# Redesigning a minibinder against a GntR family regulator

The target was a bacterial transcriptional regulator of the GntR family, or a portion of one.

Target sequence: MNSTLHISQADSRPMYLQIMEQIRARIASGDWAAGRELPSIRALAASVNVSVITVKRAYLELEQEGVIVTRHGKGSFVAESGSTARELQLQKLDEHLRGAADIARQLGLSSDELLGRLRGIYPPVKPR

Starting 89-residue binder: MSYEELAKFARKVLDAFFEGKNEEKMFEEFKKVVEENGYEEQLKVAEEKFEKYMKLKRAGNPELEDEKEEAQNRFLKELIGFAQWLENQ

Predicted starting complex, target first:
């Protein structure tokens, strides 16, 4: 129940990918610690109002990524190596950054111009 | 066929399994394409799990329903792993 995920009907991506992304984000941020038990497939499906099959697919995908582990008869758990989830998210970040850099080169943007655009999207947090 | 095209095909096969529409035919077609492109070794474990699932499905023994479901899950995990491998090439 505390594992509230939000599935957007306005988002064009398949629902199982949205579930995967939100679970990865919670693990990468540390909100879901290594070894934590995930909601059962049925509980999560009810919580976000999607089919059991959709959640099953998301969990199988995450298991194959090494982000979660499933213990027969015991449920699904955040993998003890939290670095795997972080590594996967960093790889995805790098792919997006590479794509942005490729487009910037096609447009003739300088590195500083690209960084300026990134700062507008992801502004720095004020120092403490 | 490029890695990207094979990966898209693998994802269509997975979609078919989760939607329950022509999934067995889709996997048989995919298997032929993978073999034609020389990646049969990378698909071998998925094929073994598929054959185990199909044997349990064809037997239709209700006392083995849990075993059939577990066999299907093991196959799906292997196919997902193959799709992910293709996507990372």
């Amino acid at each position: 129940m505390n594992s509230t995920l939000h599935i957007s009907q306005a988002d064009s991506r398949p629902m199982y990918l949205q579930i995967m992304e939100q679970i990865r984000a919670r693990i990468a941020s540390g909100d879901w610690a290594a070894g934590r038990e995930l909601p059962s497939i049925r509980a999560l499906a009810a919580s976000v109002n999607v089919s059991v099959i959709t959640v099953k697919r998301a969990y199988l995908e995450l298991e194959q990524e090494g982000v979660i582990v499933t213990r027969h008869g015991k449920g699904s758990f955040v993998a003890e190596s939290g670095s795997t989830a972080r590594e996967l998210q960093l790889q995805k970040l790098d792919e997006h950054l590479r794509g942005a850099a490729d487009i910037a080169r096609q447009l003739g943007l300088s590195s500083d111009e690209l960084l300026g655009r990134l700062r507008g999207i992801y502004p720095p947090v004020k120092p403490r | 066929m490029s890695y990207e095209e094979l990966a898209k095909f693998a994802r269509k096969v997975l979609d078919a399994f989760f939607e329950g529409k022509n999934e067995e035919k889709m996997f048989e077609e995919f298997k032929k394409v993978v073999e034609e492109n020389g990646y049969e070794e990378q698909l071998k474990v998925a094929e073994e799990k598929f054959e185990k699932y199909m044997k349990l499905k064809r037997a239709g023994n209700p006392e083995l329903e849990d075993e059939k479901e577990e066999a299907q899950n093991r196959f799906l995990k292997e196919l997902i792993g193959f799709a992910q491998w293709l996507e990372n090439q």

The target's site was mostly helical, with nonpolar Ile53 and Leu60 among Lys56, Arg57, Glu61, Glu63, Gln64 and Glu65. Beside these lay its strand residues Thr70 and Arg71 and its loop residue His72.

All structures and binding outcomes described here were computed, not measured. Each mutant was built from the best design so far, the current lead, and compared with it. Residues below belong to the binder unless assigned to the target.

## p.Arg11Asn, p.Leu14Phe and p.Asp15Lys

The predicted effect of these helix 1 changes on binding was strongly detrimental. Arg11 and Asp15 had formed salt bridges with target Glu61 and Arg57, respectively, while Leu14 grazed that arginine. The mutant could not be placed reliably, but removing both bridges and bringing lysine toward a positive residue probably contributed.

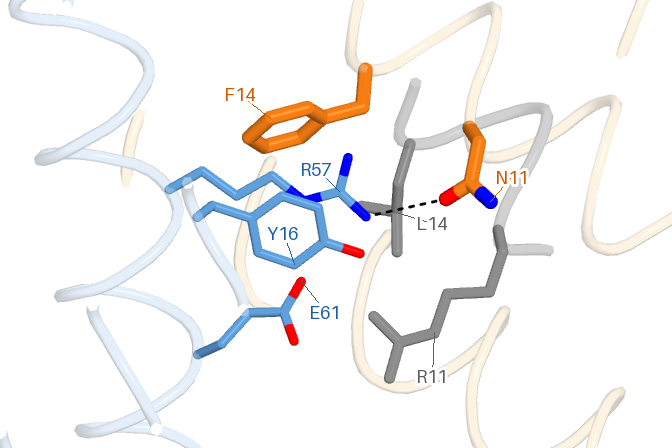
The p.Leu14Phe and p.Arg11Asn changes, with old side chains gray, new ones orange, and target Tyr16, Arg57 and Glu61 blue. Here and below, any dashes link polar atoms that lie close in one sampled model; some don't hold up in repeat predictions, and the text doesn't count them.

## p.Leu14Ile, p.Phe18Leu and p.Gly81Asn

Computationally, this mutant bound far less favorably than the current lead. Phe18 in helix 1 had rested against target Ile53, Arg57 and Leu60, a patch that the smaller leucine might cover poorly. Leu14 and Gly81, the latter in helix 4, had made only marginal contact. No dependable model of the complex emerged to test this explanation.

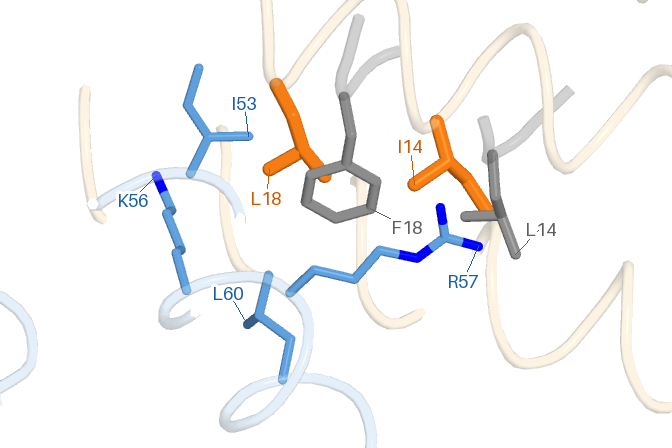
The p.Phe18Leu and p.Leu14Ile changes beside target Ile53, Lys56, Arg57 and Leu60.

## p.Glu70Trp and p.Lys77Ser

Swapping in this helix 4 pair was predicted to give a stronger binder. Glu70 had lacked a steady partner, whereas Trp70 laid its broad ring against target Thr70 and His72. Ser77 gave up lysine's packing against target Leu60 and salt bridge with target Glu63, but kept a backbone hydrogen bond to target Gln64 and added another hydrogen bond to that residue.

Arg74 took over the bridge to target Glu63, so the binder apparently gained surface without sacrificing a charge pair. Both changes were carried forward in the current lead.

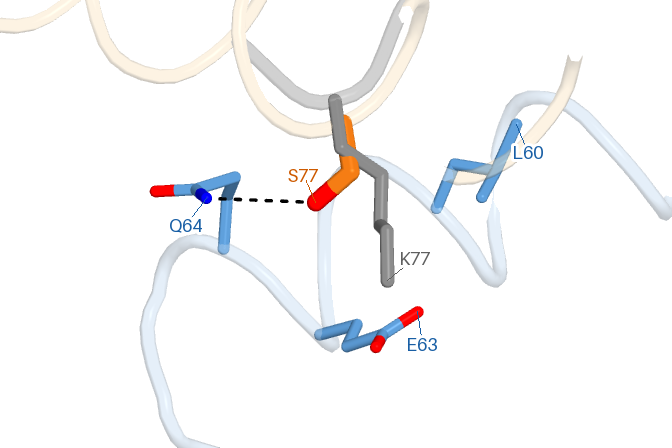
The p.Lys77Ser change beside target Leu60, Glu63 and Gln64.

## p.Leu14Ile and p.Arg74Ala

Swapped into the current lead, these changes severely impaired predicted binding. Ile14 brushed target Arg57 much as leucine had, while Ala74 lost the salt bridge to target Glu63. That loss offered the simplest explanation, although the branched isoleucine may also have unsettled helix 1.

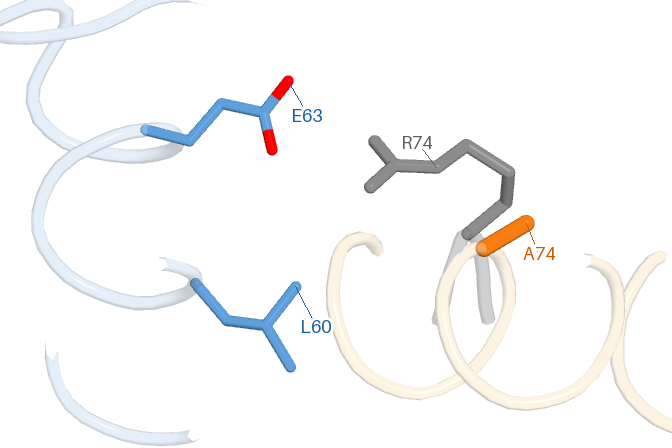
The p.Arg74Ala change beside target Leu60 and Glu63.

## p.Arg11Pro and p.Asp66Asn

The computed effect of this pair was highly unfavorable. Arg11 had paired with target Glu61, whereas Asp66 in helix 4 scarcely reached target His72. The mutant's binding geometry was uncertain, but proline lacks both arginine's charge and a backbone amide hydrogen, and could have distorted helix 1.

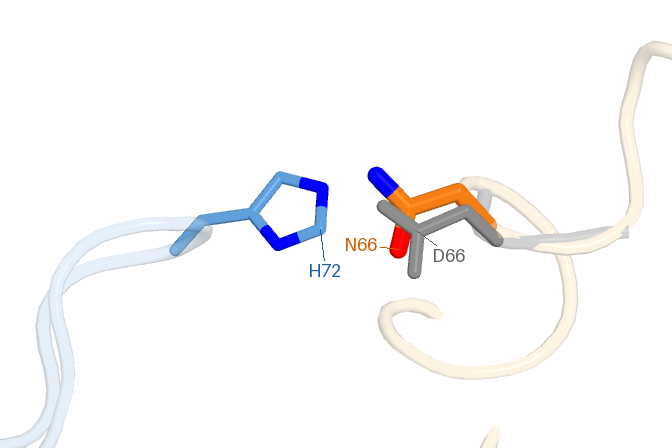
The p.Asp66Asn change near target His72, with the mutant superimposed on the earlier design's pose.

## p.Arg74Glu and p.Leu76Gln

In the model, the binder carrying these helix 4 changes bound much more weakly than the current lead. Glu74 lost the bridge to target Glu63, whose charge it now shared. Gln76 exchanged packing against target Leu60 for a hydrogen bond to target Lys56, which seemingly could not repay the combined losses.

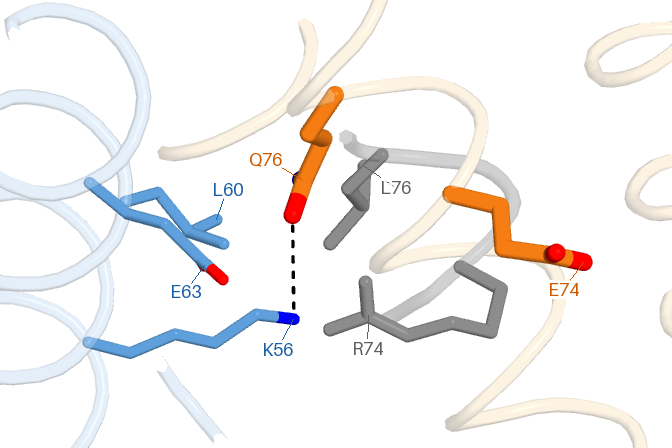
The p.Leu76Gln and p.Arg74Glu changes beside target Lys56, Leu60 and Glu63.

## p.Leu14Asn and p.Phe18Leu

Introducing these changes was predicted to leave a far weaker binder. The ring that had covered target Ile53, Arg57 and Leu60 was again removed, and neighboring position 14 became polar. Reduced nonpolar packing was a plausible cause, though no trustworthy bound arrangement was found.

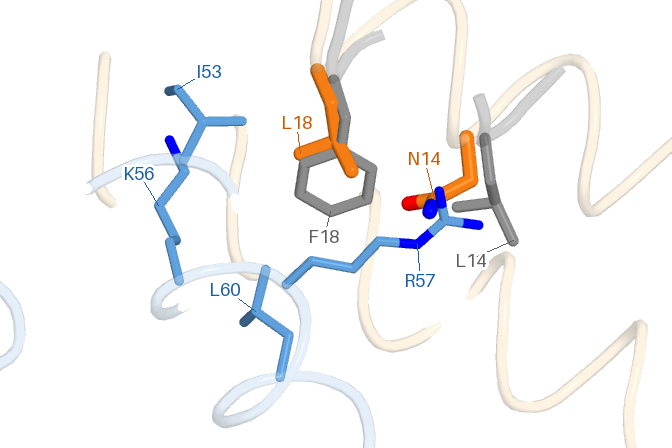
The p.Phe18Leu and p.Leu14Asn changes, overlaid on the earlier design's pose, with target Ile53, Lys56, Arg57 and Leu60.

## p.Glu69Asp and p.Asn73Asp

Placed in the current lead, these helix 4 changes left predicted binding about the same. Asp69 lost a faint contact with target Lys56. Asp73 packed against that lysine and formed a salt bridge with it, where asparagine had only skimmed the surface. The cost of stripping water from the charges may have offset the gain, and neither change was kept.

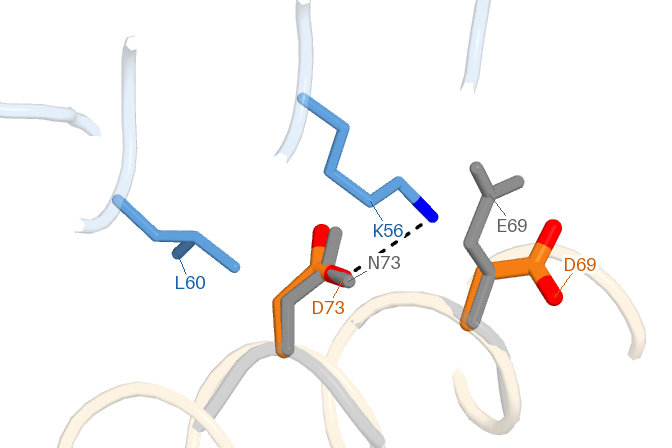
The p.Asn73Asp and p.Glu69Asp changes near target Lys56 and Leu60, with the old binder overlaid on the new pose.

## p.Asp15Glu, p.Glu69Pro and p.Glu78Val

The modelled effect of these changes was severely detrimental. Glu15 preserved the bridge to target Arg57, positions 69 and 78 lost only glancing contacts, and Asn73 gained packing against target Leu60. The contacts did not explain the decline; proline may have disrupted helix 4.

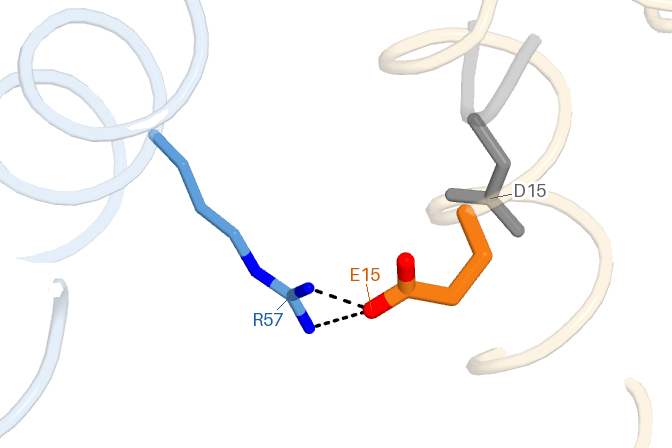
The p.Asp15Glu change beside target Arg57.

## p.Arg11Phe and p.Ile80Lys

Computationally, this mutant bound far worse than the current lead. Ile80 in helix 4 had nestled against target Leu60, Glu61 and Gln64. Lysine there might have buried a charge, while Phe11 could not replace arginine's bridge to target Glu61. The mutant's own contacts could not be assigned reliably.

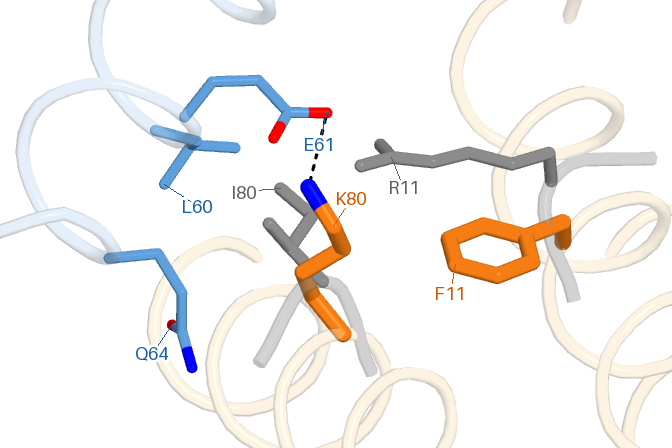
The p.Ile80Lys and p.Arg11Phe changes beside target Leu60, Glu61 and Gln64.

## p.Leu76Ala and p.Ile80Ala

Swapping in both alanines was predicted to produce a much weaker binder. Leu76 and Ile80 had both pressed against target Leu60, and methyl groups were probably too short to maintain that cover. No convincing placement on the target resulted.

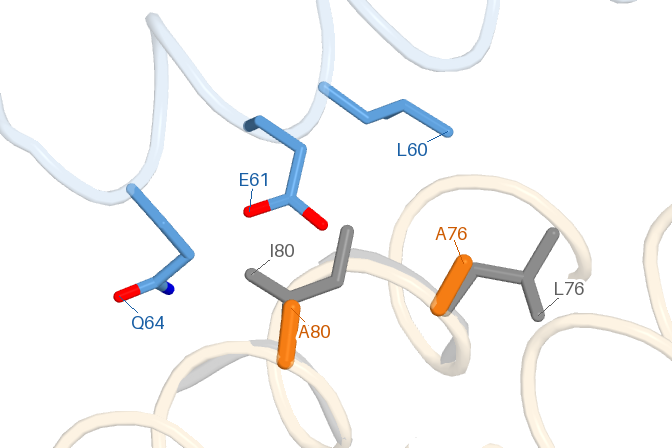
The p.Ile80Ala and p.Leu76Ala changes, overlaid on the earlier design's pose, with target Leu60, Glu61 and Gln64.

## p.Lys12Glu and p.Leu79Val

Introduced into the current lead, these changes boosted predicted binding. Neither position 12 in helix 1 nor position 79 in helix 4 contacted the target steadily, before or after. Gln84 did gain a hydrogen bond to the backbone of target Glu61, suggesting an indirect adjustment in how the helices sat. Both changes were retained.

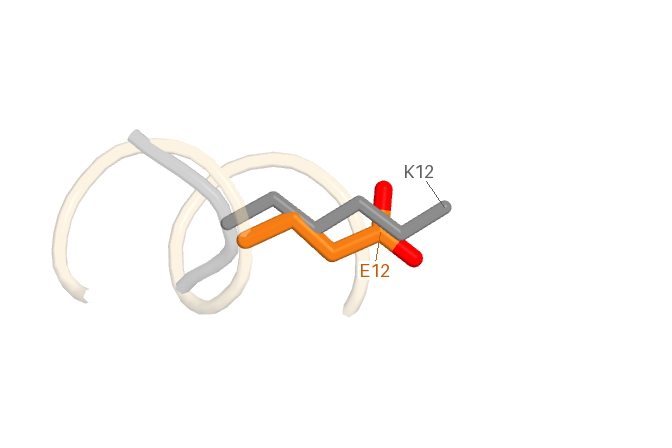
The p.Lys12Glu change, with no target residue near enough to be drawn.

## p.Phe17Leu, p.Leu76Phe and p.Gln84Arg

The predicted effect of these changes on binding was favorable. Position 17 in helix 1 remained without a steady target contact, and Phe76 maintained packing against target Leu60 with a larger side chain. In helix 4, Arg84 surrendered glutamine's hydrogen bonds to target Glu61 but lay against target Glu65 as well as Gln64, where its charge may have suited the acidic surroundings.

Meanwhile, target Lys56 gained a salt bridge from Glu69 and packing from Asn73. No single change could be credited, and all three entered the current lead.

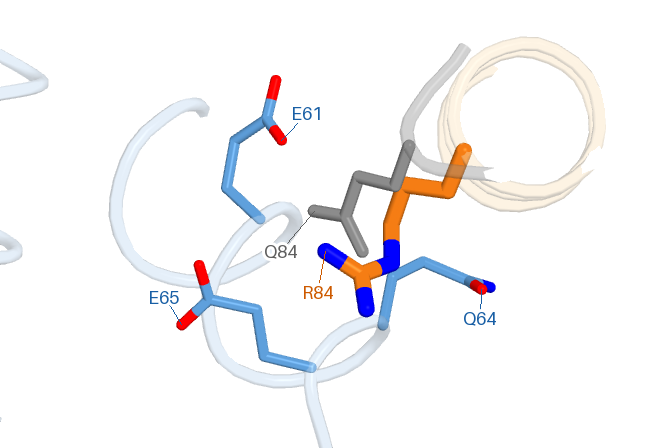
The p.Gln84Arg change beside target Glu61, Gln64 and Glu65.

## p.Ile80Tyr and p.Gly81Leu

By computation, the binder carrying this pair bound much less favorably than the current lead. Tyr80 kept isoleucine's partners, Leu81 settled against target Gln64, and Gln72 gained a hydrogen bond to target Lys56. However, Asn73 lost its hold on target Lys56 and Leu60, suggesting that the added bulk altered the seating of helix 4.

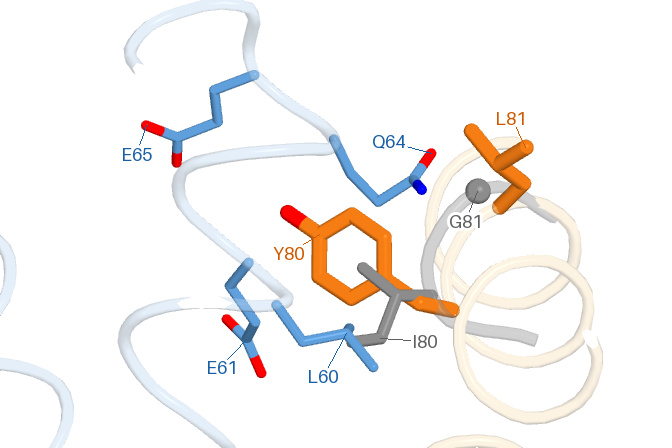
The p.Ile80Tyr and p.Gly81Leu changes beside target Leu60, Glu61, Gln64 and Glu65.

## p.Leu14Ile and p.Asn73Tyr

Making these changes was predicted to weaken binding greatly. Position 14 still only grazed target Arg57. Tyr73 stayed against target Leu60, packed against target Thr70 and hydrogen-bonded to target Glu63 and Thr70, but abandoned target Lys56. The binder also shifted, perhaps accommodating the ring at the expense of its overall fit.

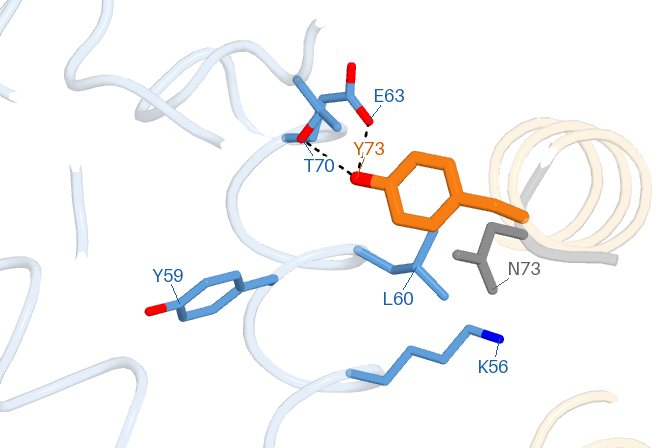
The p.Asn73Tyr change beside target Lys56, Tyr59, Leu60, Glu63 and Thr70.

## p.Gln72Asn, p.Phe76Val and p.Arg84Ile

Swapped into the current lead, these helix 4 changes sharply impaired modelled binding. Gln72 had hardly touched target Lys56, but Phe76 had covered target Leu60, and Arg84 had lain along target Gln64 and Glu65. The shorter replacements may have fallen out of reach, though the complex was too uncertain to show this.

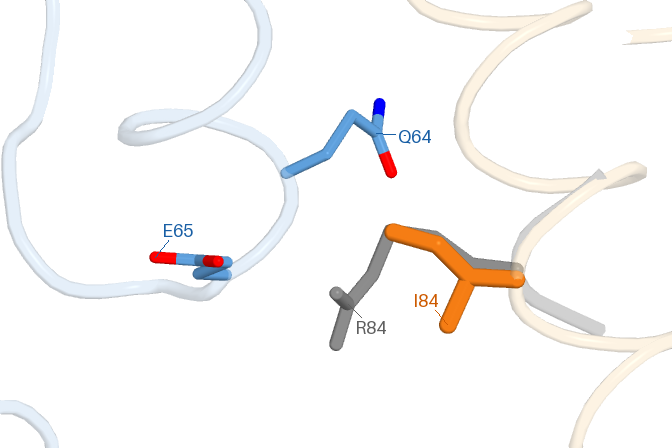
The p.Arg84Ile change, overlaid on the earlier design's pose, with target Gln64 and Glu65.

## The final design and the target's preferences

The best design combined p.Lys12Glu, p.Phe17Leu, p.Glu70Trp, p.Leu76Phe, p.Lys77Ser, p.Leu79Val and p.Gln84Arg. It was predicted to bind far better than the starting binder, with a confidently modelled interface.

Final sequence: MSYEELAKFAREVLDALFEGKNEEKMFEEFKKVVEENGYEEQLKVAEEKFEKYMKLKRAGNPELEDEKEWAQNRFFSEVIGFARWLENQ

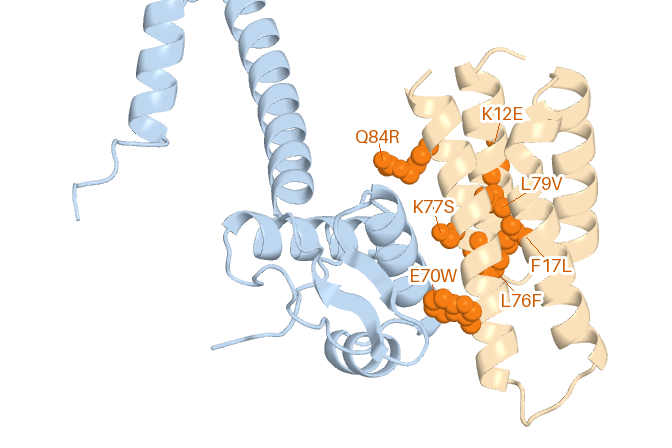
The whole final complex, with the target pale blue, the binder pale orange and side chains that differ from the start as orange spheres.

The predictions favored substantial nonpolar side chains around target Leu60: phenylalanine at 18, leucine or phenylalanine at 76, and isoleucine at 80. Around these they favored complementary charges, with Arg11, Asp15, Glu69 and Arg74 meeting target Glu61, Arg57, Lys56 and Glu63, respectively, although Arg11 also lay near the like-charged target Arg57. Compact polar residues at 73 and 77 suited target Lys56 and Gln64, while Trp70 and Arg84 extended the packing toward target His72 and Glu65.

The predictions disfavored mutants that shrank the nonpolar cluster or made it polar, removed salt bridges without replacement, put proline in a helix, placed tyrosine at 73 or 80, or replaced Leu14. Because every mutant combined changes, these preferences for individual positions remained inferences.